User: The target is a DUF4143 domain-containing protein from Pseudomonadota: MRMGNLWTTFVQFVVSKVAHSEKIHLQVDLSEQSDLSAEDGLIFRALCQFVWIQGDFLPLIFDVENEIYTKQGITRSTLKRLEEIDLVVFESDGFIKKGYGKHTRLFYDGKPTKIGFQRDADNYLDLGHVLLTERGKKLALNFKVPGNQQFYEYVITRWFQQGLILSSIQVGRNRAANSLNYTCSIKE

The starting binder is a nanobody: EVQLVESGGGLVQPGGSLTLSCAASGFTVSKYVMAWYRQAPGKKRELVAYITPSGYTDYMKSVKGRFTISRDNAKNSVYLQMNSLRAEDTAVYYCAAQRLFTGTQYWGQGTLVTVSS

Predicted complex (target, then binder):
């Protein structure tokens, strides 16, 4: 087993669990989560279209009242419902991730985006108002939600307006980049 | 050569309407985030509205419902329809184009809008 790659270690852990649980070969599906109503499932599925990945699932919910979210049924009230059923944590002041160096990388819909900060260290990234709980992260692994191009452009434009330097890693020049994209493997 | 040429600025009474136009050359507007900025005397330039390549539009809070950004790909042009104008809308309005991921940003020379009370 290769060490030093968190994604590879995660995949090997999952495969090992399946192999040792030979009596349970069932994939998790929504019908087996009986405490989740059909409506709650649809709300959570809608939230998953806003998830970026950087080692973890990051639902980038910035301006909660923006139509980019509300047109998809993600509102303060539906987020509160997801919080009540322990799928998300909502924070009115928002979440910030600190400690970035000069560059970082996030993935959306299997596409990497490189972010360059103005300073060489001690940079921050606004994560918006929502994080997934452990229950929410487990549930998210079962969804394959198409990317939302308008949301992608909204996030990129927002980062540009904040003074971030953005580039997409050239997929055409690095044809194998999609096969090296850890988000595809996470989507099981 | 890249050019952005704004037009349609002028003097207008409060409550009036005005349409700004931005004609682009040297690039295709539908591949850029096209934006209107404004700068009032003594204030920082602020983003008013933008339209993305896929057509998503967004507006600053104070103009939402009164201003509409639109794009005409055939004319390679972008417009800002300004309705219910107020004295605080007085500013020089700039058309800007930003290519996502390259950091390249182009600016027009600006057009003055004066709303006299």
């Amino acid at each position: 087993m290769r060490m030093g790659n968190l994604w590879t270690t995660f995949v090997q852990f999952v495969v090992s669990k399946v192999a040792h649980s030979e009596k349970i070969h069932l994939q998790v599906d929504l019908s087996e989560q009986s405490d989740l109503s059909a409506e709650d499932g649809l709300i959570f599925r809608a939230l998953c279209q806003f998830v970026w990945i950087q080692g973890d699932f990051l639902p980038l919910i910035f301006d909660v009242e923006n139509e980019i979210y509300t047109k998809q049924g993600i509102t303060r009230s539906t987020l509160k419902r997801l919080e009540e059923i322990d799928l998300v944590v909502f924070e009115s002041d928002g979440f910030i991730k600190k400690g970035y160096g000069k560059h970082t990388r996030l993935f959306y819909d299997g596409k990497p985006t490189k972010i360059g900060f103005q300073r060489d260290a001690d940079n921050y990234l606004d994560l918006g108002h929502v994080l997934l709980t452990e229950r929410g992260k487990k549930l998210a692994l079962n969804f394959k939600v198409p990317g939302n191009q308008q949301f992608y452009e909204y996030v990129i434009t927002r980062w540009f307006q904040q003074g971030l330097i953005l580039s997409s890693i050239q997929v055409g020049r690095n044809r194998a980049a999609n096969s090296l994209n850890y988000t595809c493997s996470i989507k099981e | 050569e890249v050019q952005l040429v704004e037009s349609g600025g002028g003097l207008v009474q409060p409550g009036g309407s005005l349409t700004l136009s931005c004609a682009a050359s040297g690039f295709t507007v539908s591949k850029y985030v096209m934006a209107w900025y404004r700068q009032a005397p003594g204030k920082k330039r602020e983003l008013v509205a933008y339209i993305t390549p896929s057509g998503y539009t967004d507006y600053m809070k104070s103009v939402k419902g009164r201003f509409t950004i639109s794009r005409d790909n055939a004319k390679n042009s972008v417009y800002l329809q300004m309705n219910s104008l107020r004295a605080e809308d007085t500013a020089v309005y700039y058309c800007a184009a930003q290519r996502l991921f390259t950091g390249t940003q182009y600016w027009g020379q600006g057009t003055l809008v004066t709303v006299s009370s």

Where do they meet?

Model: Mainly along the target helix spanning Gln149 to Gln161. The binder's CDR2 sits at one end, around target Glu153, and reaches target Asn66 and Ile68. Its CDR3 covers target Ile156, Phe160 and a neighbouring strand, while framework residues meet target Gln161. Numbering is sequential along each chain, with no antibody scheme. All structures and binding effects here are computed rather than measured.

User: For the first round, evaluate histidine in place of binder Thr52 with phenylalanine in place of Gln98: better binder, worse, or equivalent?

Model: A far worse binder, by prediction. Thr52 hydrogen-bonds to target Glu153, and Gln98 rests against target Phe160. The variant has no reliable pose. A bulky histidine may crowd Glu153, but either mutation could be responsible.

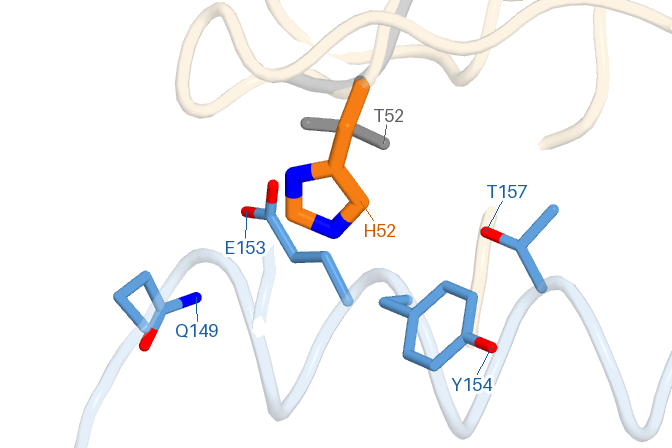
Histidine in place of Thr52, overlaid on the earlier pose near target Glu153 and Thr157, with the old side chain gray, the new one orange and the target blue. In every panel, a dashed line is a polar contact in that particular model; the text follows the consensus of the predictions, so the two can differ.

User: What is the expected affinity change for asparagine in place of Ser54 with arginine in place of Phe101?

Model: A large predicted decrease. Ser54 hydrogen-bonds to target Gln150 and Glu153, while Phe101 lies against target Tyr152, Ile156 and the strand from Leu166 to Ser168. No dependable pose remains. A charge may suit that largely nonpolar patch poorly, though the two effects cannot be separated.

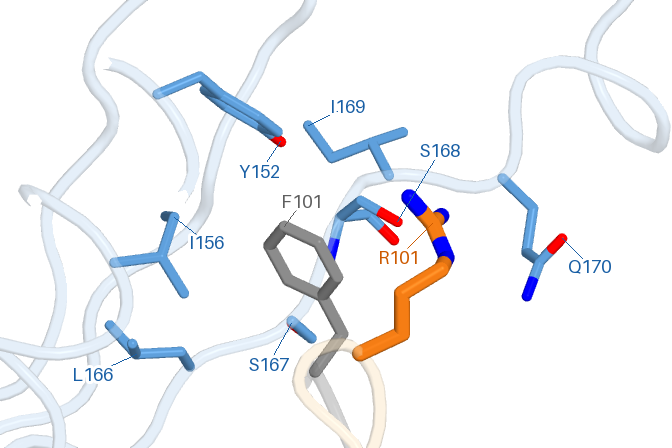
Arginine in place of Phe101, overlaid on the earlier pose near target Tyr152, Ile156 and Leu166.

User: Does isoleucine in place of Thr57 leave binding unchanged?

Model: Yes, predicted binding is about the same. Neither side chain makes steady contact with the target, which probably explains the tolerance. The starting design remains the incumbent.

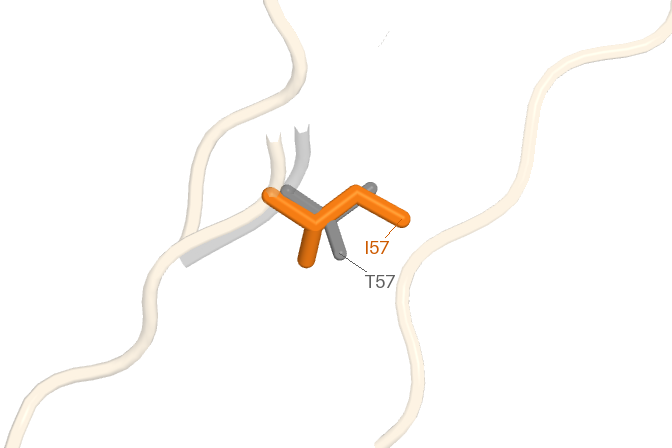
Isoleucine in place of Thr57, with no target residue close enough to draw.

User: Is glutamate in place of Gly55 with arginine in place of Tyr56 an upgrade or a downgrade?

Model: A large predicted downgrade. Gly55 only grazes target Gln150, but Tyr56 nestles against target Ile68, Gln150 and Tyr154 and hydrogen-bonds to Asn66. The variant cannot be placed with confidence, perhaps because a flexible, charged side chain is a poor substitute for that ring.

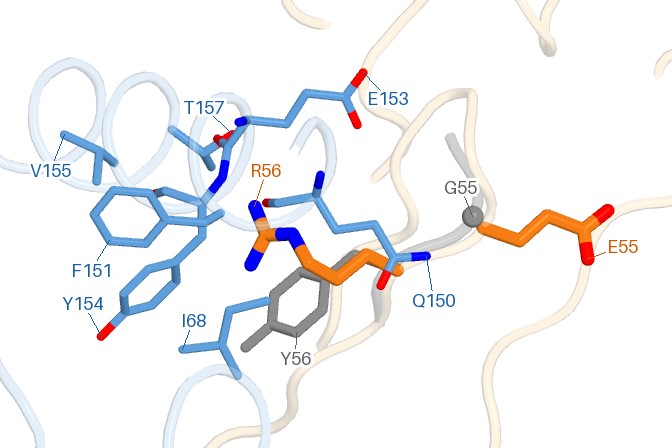
Glutamate in place of Gly55 and arginine in place of Tyr56, overlaid on the earlier pose near target Ile68, Gln150 and Tyr154.

User: Does tyrosine in place of Ser54 give the target a stronger partner than the incumbent?

Model: No, a much weaker one is predicted. Ser54 hydrogen-bonds through its backbone to target Gln150 and Glu153, and through its hydroxyl to Glu153. Tyrosine yields no reliable pose, probably being too large for a spot so close to the helix.

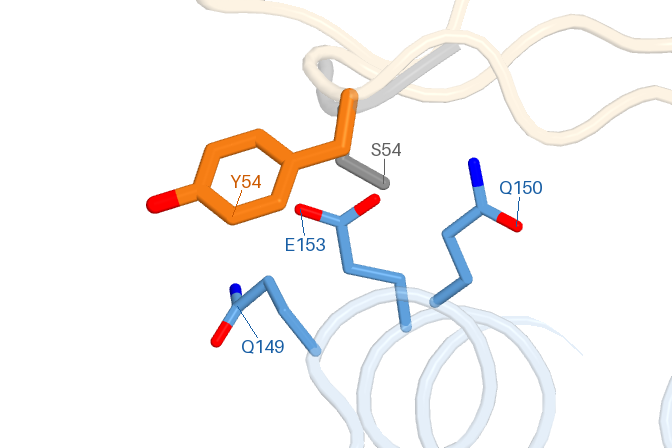
Tyrosine in place of Ser54, overlaid on the earlier pose near target Gln149, Gln150 and Glu153.

User: Evaluate phenylalanine in place of Tyr56: better binder, worse, or equivalent?

Model: A better binder, as modelled. Removing the hydroxyl gives up the hydrogen bond to target Asn66, but the ring stays against target Ile68, Gln150 and Tyr154. That bond may not repay the cost of stripping water from the hydroxyl. The Phe56 design becomes the incumbent.

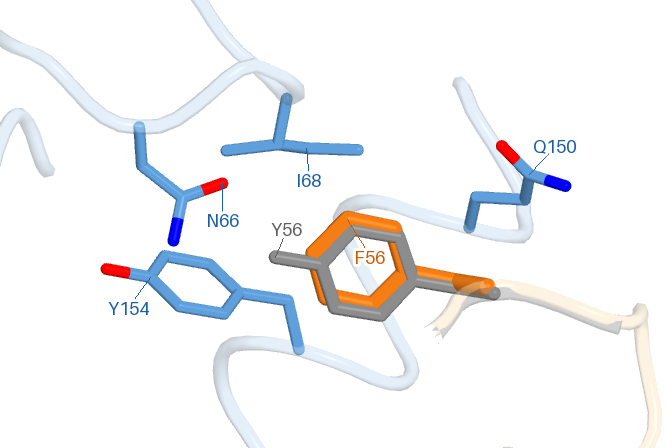
Phenylalanine in place of Tyr56, beside target Asn66, Ile68, Gln150 and Tyr154.

User: What affinity change is expected from isoleucine in place of Gln98?

Model: None to speak of is predicted. Both side chains lean on target Phe160, suggesting that this contact accepts either a polar or a nonpolar partner. The incumbent keeps Gln98.

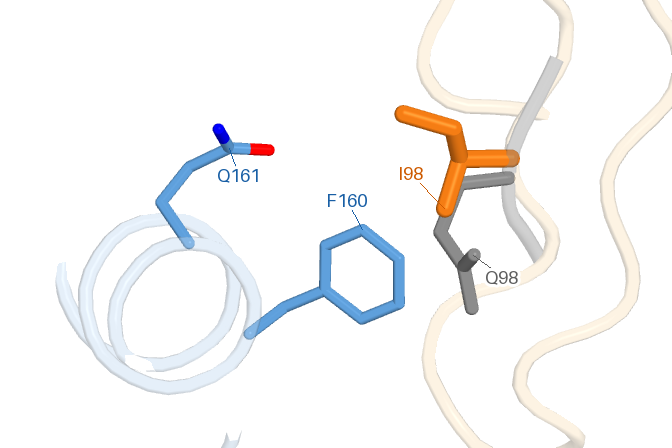
Isoleucine in place of Gln98, beside target Phe160 and Gln161.

User: Does alanine in place of Phe56 leave binding unchanged?

Model: No, predicted binding drops sharply. Alanine still reaches target Gln150 but loses Ile68 and Tyr154. The pose shifts, and binder Phe101 loses contact with target Tyr152. The ring at 56 therefore seems to help position the whole nanobody.

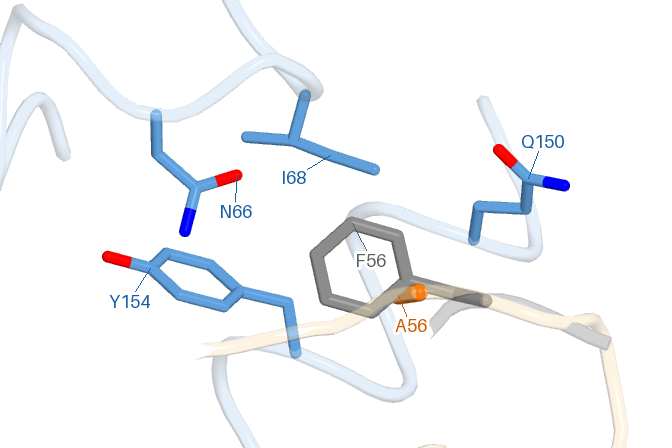
Alanine in place of Phe56, with target Ile68, Gln150 and Tyr154.

User: Is asparagine in place of Pro53 with isoleucine in place of Gly55 an upgrade or a downgrade?

Model: A steep downgrade in the prediction. Pro53 rests on target Glu153 and Gly55 brushes target Gln150, whereas the variant has no trustworthy pose. Proline restricts a backbone and glycine permits unusual bends, so replacing them may distort the CDR2 turn.

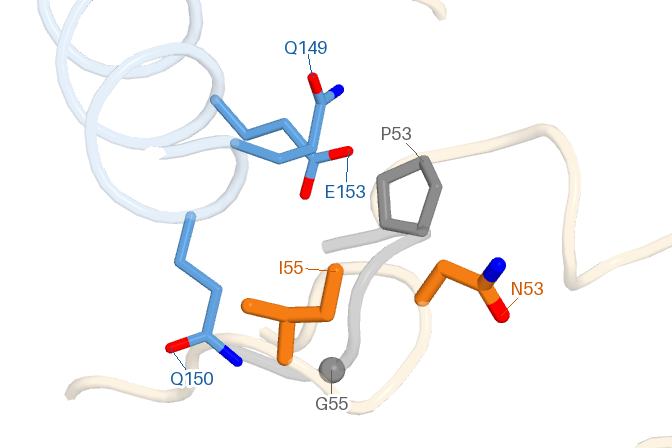
Asparagine in place of Pro53 and isoleucine in place of Gly55, overlaid on the earlier pose near target Gln150 and Glu153.

User: Does glutamate in place of Phe56 make a stronger partner than the incumbent?

Model: No, a far weaker one, as computed. Phenylalanine fits against target Ile68, Gln150 and Tyr154, but glutamate gives no convincing pose. A carboxylate is costly to bury and lacks the broad nonpolar face this patch appears to prefer.

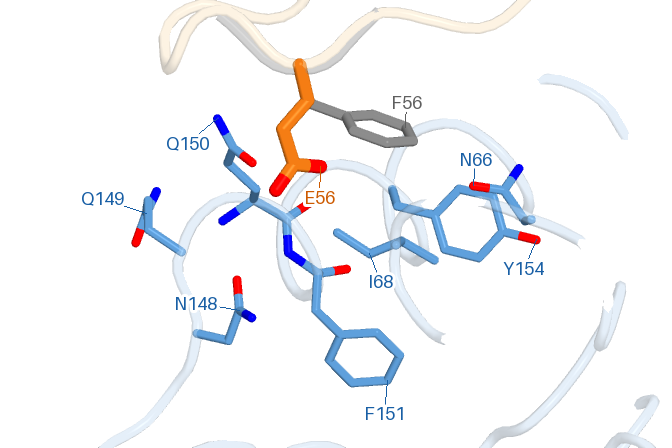
Glutamate in place of Phe56, overlaid on the earlier pose near target Ile68, Gln150 and Tyr154.

User: Evaluate phenylalanine in place of Tyr50 with serine in place of Thr52: better, worse, or equivalent?

Model: Far worse in predicted binding. Yet Phe50 still lies against target Thr157, and Ser52 still touches and hydrogen-bonds to target Glu153. Only a hydroxyl and a methyl group are removed, and the contacts do not explain the loss.

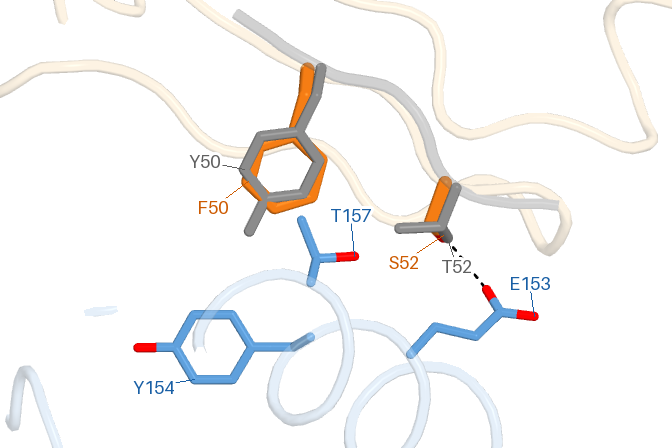
Phenylalanine in place of Tyr50 and serine in place of Thr52, beside target Glu153, Tyr154 and Thr157.

User: What is the expected affinity change for arginine in place of Gly55 with proline in place of Asp58?

Model: A large computed decrease. Arginine, like glycine, only skims target Gln150. Proline loses the hydrogen bond Asp58 makes to target Asn66, and framework residues Tyr37 and Leu47 both lose hold of target Gln161. Proline may disturb the backbone, though this round does not isolate it.

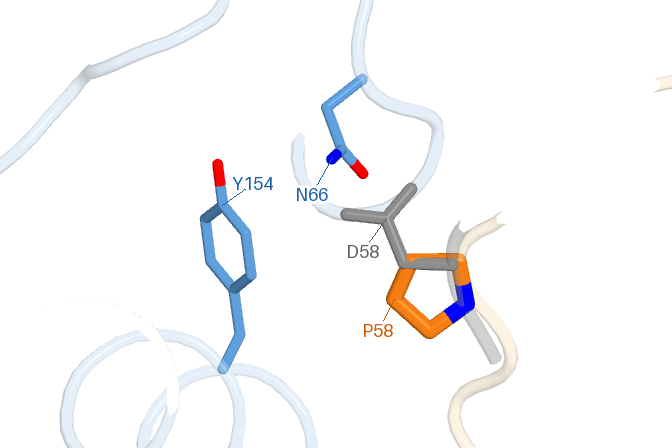
Proline in place of Asp58, with target Asn66 and Tyr154.

User: Does serine in place of Val33 with glutamine in place of Gly103 leave binding unchanged?

Model: No, predicted binding goes up. In CDR1, Ser33 gives up valine's faint contact with target Thr157. In CDR3, Gln103 just reaches target Ile165, where glycine has no steady contact. Elsewhere, binder Leu100 gains target Thr157 and Phe160, and binder Phe101 gains target Thr113, while binder Pro53 eases off target Glu153. CDR3 may be settling more snugly, through either mutation or both. Both join Phe56 in the incumbent.

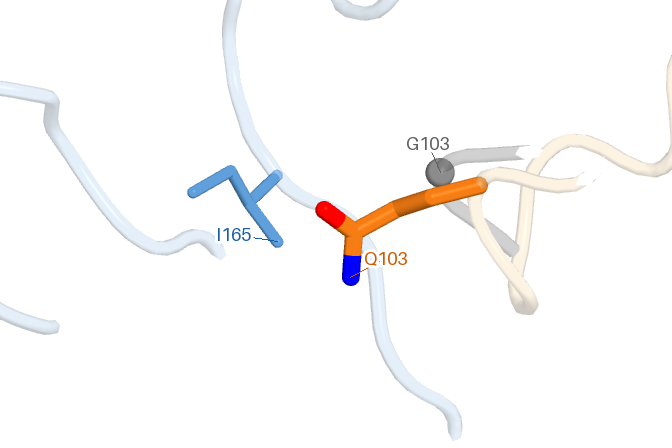
Glutamine in place of Gly103, beside target Ile165.

User: Is glutamine in place of Thr52 with serine in place of Gly55 an upgrade or a downgrade?

Model: A large downgrade, as modelled. Thr52 hydrogen-bonds to target Glu153 and Gly55 lightly touches target Gln150, but the variant has no dependable placement. Glutamine may be too long for that bond, or serine may strain the turn.

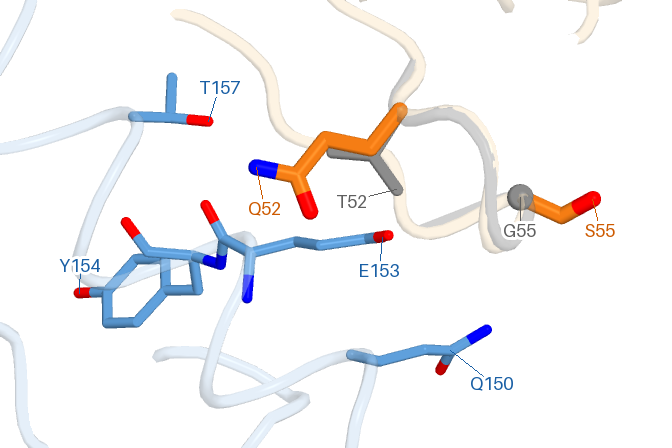
Glutamine in place of Thr52 and serine in place of Gly55, overlaid on the earlier pose near target Gln150 and Glu153.

User: Does leucine in place of Phe101 with aspartate in place of Thr102 give the target a stronger partner?

Model: Yes, a stronger one is predicted. On the target, Leu101 keeps Ile156, Ser167 and Ser168, picks up Tyr152, and lets go of Thr113 and Leu166. Asp102 grazes target Leu166, whereas threonine has no steady contact. Binder Gln103 also gains a hydrogen bond to the backbone of Leu166, so the pair may fit the loop better to the strand. Both mutations carry forward.

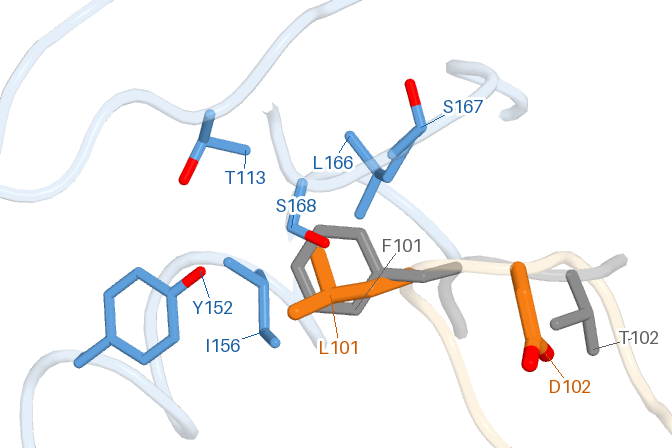
Leucine in place of Phe101 and aspartate in place of Thr102, beside target Tyr152, Ile156 and Leu166 to Ser168.

User: Evaluate lysine in place of Pro53 with histidine in place of Phe56: better, worse, or equivalent?

Model: A far worse binder, by prediction. In the incumbent, Pro53 only brushes target Glu153, while Phe56 sits against target Ile68, Gln150 and Tyr154. The variant has no reliable pose. Histidine's smaller, more polar ring may fit poorly, and losing proline may loosen the turn.

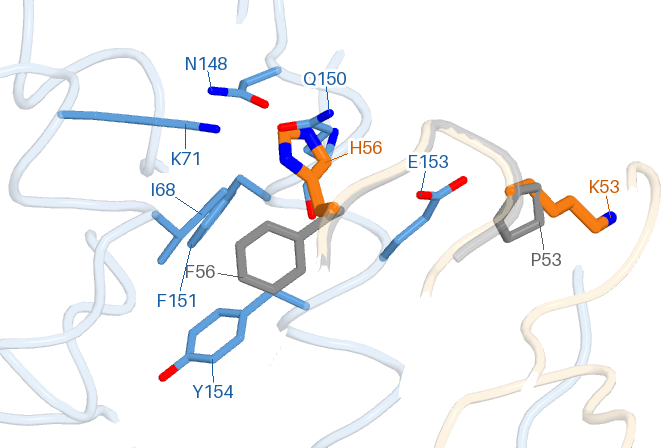
Lysine in place of Pro53 and histidine in place of Phe56, overlaid on the earlier pose near target Ile68, Glu153 and Tyr154.

User: Which design is best overall?

Model: The one carrying Ser33, Phe56, Leu101, Asp102 and Gln103: EVQLVESGGGLVQPGGSLTLSCAASGFTVSKYSMAWYRQAPGKKRELVAYITPSGFTDYMKSVKGRFTISRDNAKNSVYLQMNSLRAEDTAVYYCAAQRLLDQTQYWGQGTLVTVSS

It is predicted to bind far better than the starting design, with a confidently modelled interface.

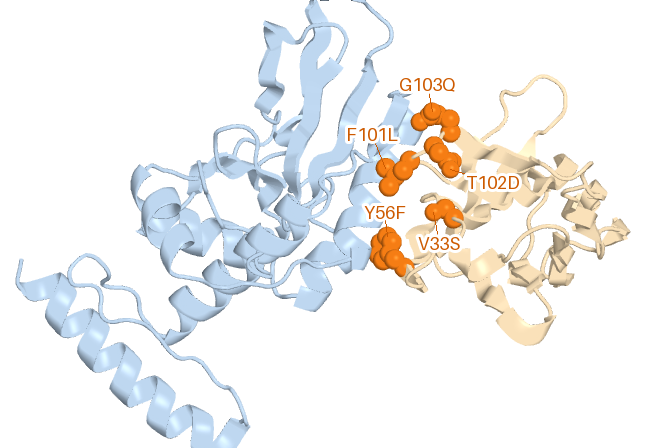
The final complex, with the target pale blue, the binder pale orange and the side chains that differ from the start as orange spheres.

User: What does this target want from a binder?

Model: In CDR2, the predictions favor a nonpolar aromatic ring at 56 against target Ile68, Gln150 and Tyr154, and the small hydroxyl-bearing Thr52 and Ser54 bonded to target Glu153. Around these, the best design keeps Tyr50 on target Thr157, Asp58 bonded to target Asn66, and Tyr37 and Leu47 on target Gln161.

In CDR3, they favor hydrophobic side chains at 100 and 101 around target Ile156, with Gln103 bonding to the target strand, though the gains here come from paired mutations. Binder positions 57 and 98 accept isoleucine without benefit.

The predictions argue most directly against alanine or glutamate at 56 and a bulky ring at 54. On the less certain evidence of paired mutations, they also disfavor arginine at 101, proline at 58, arginine or histidine at 56, and replacing Tyr50, Thr52, Pro53 or Gly55.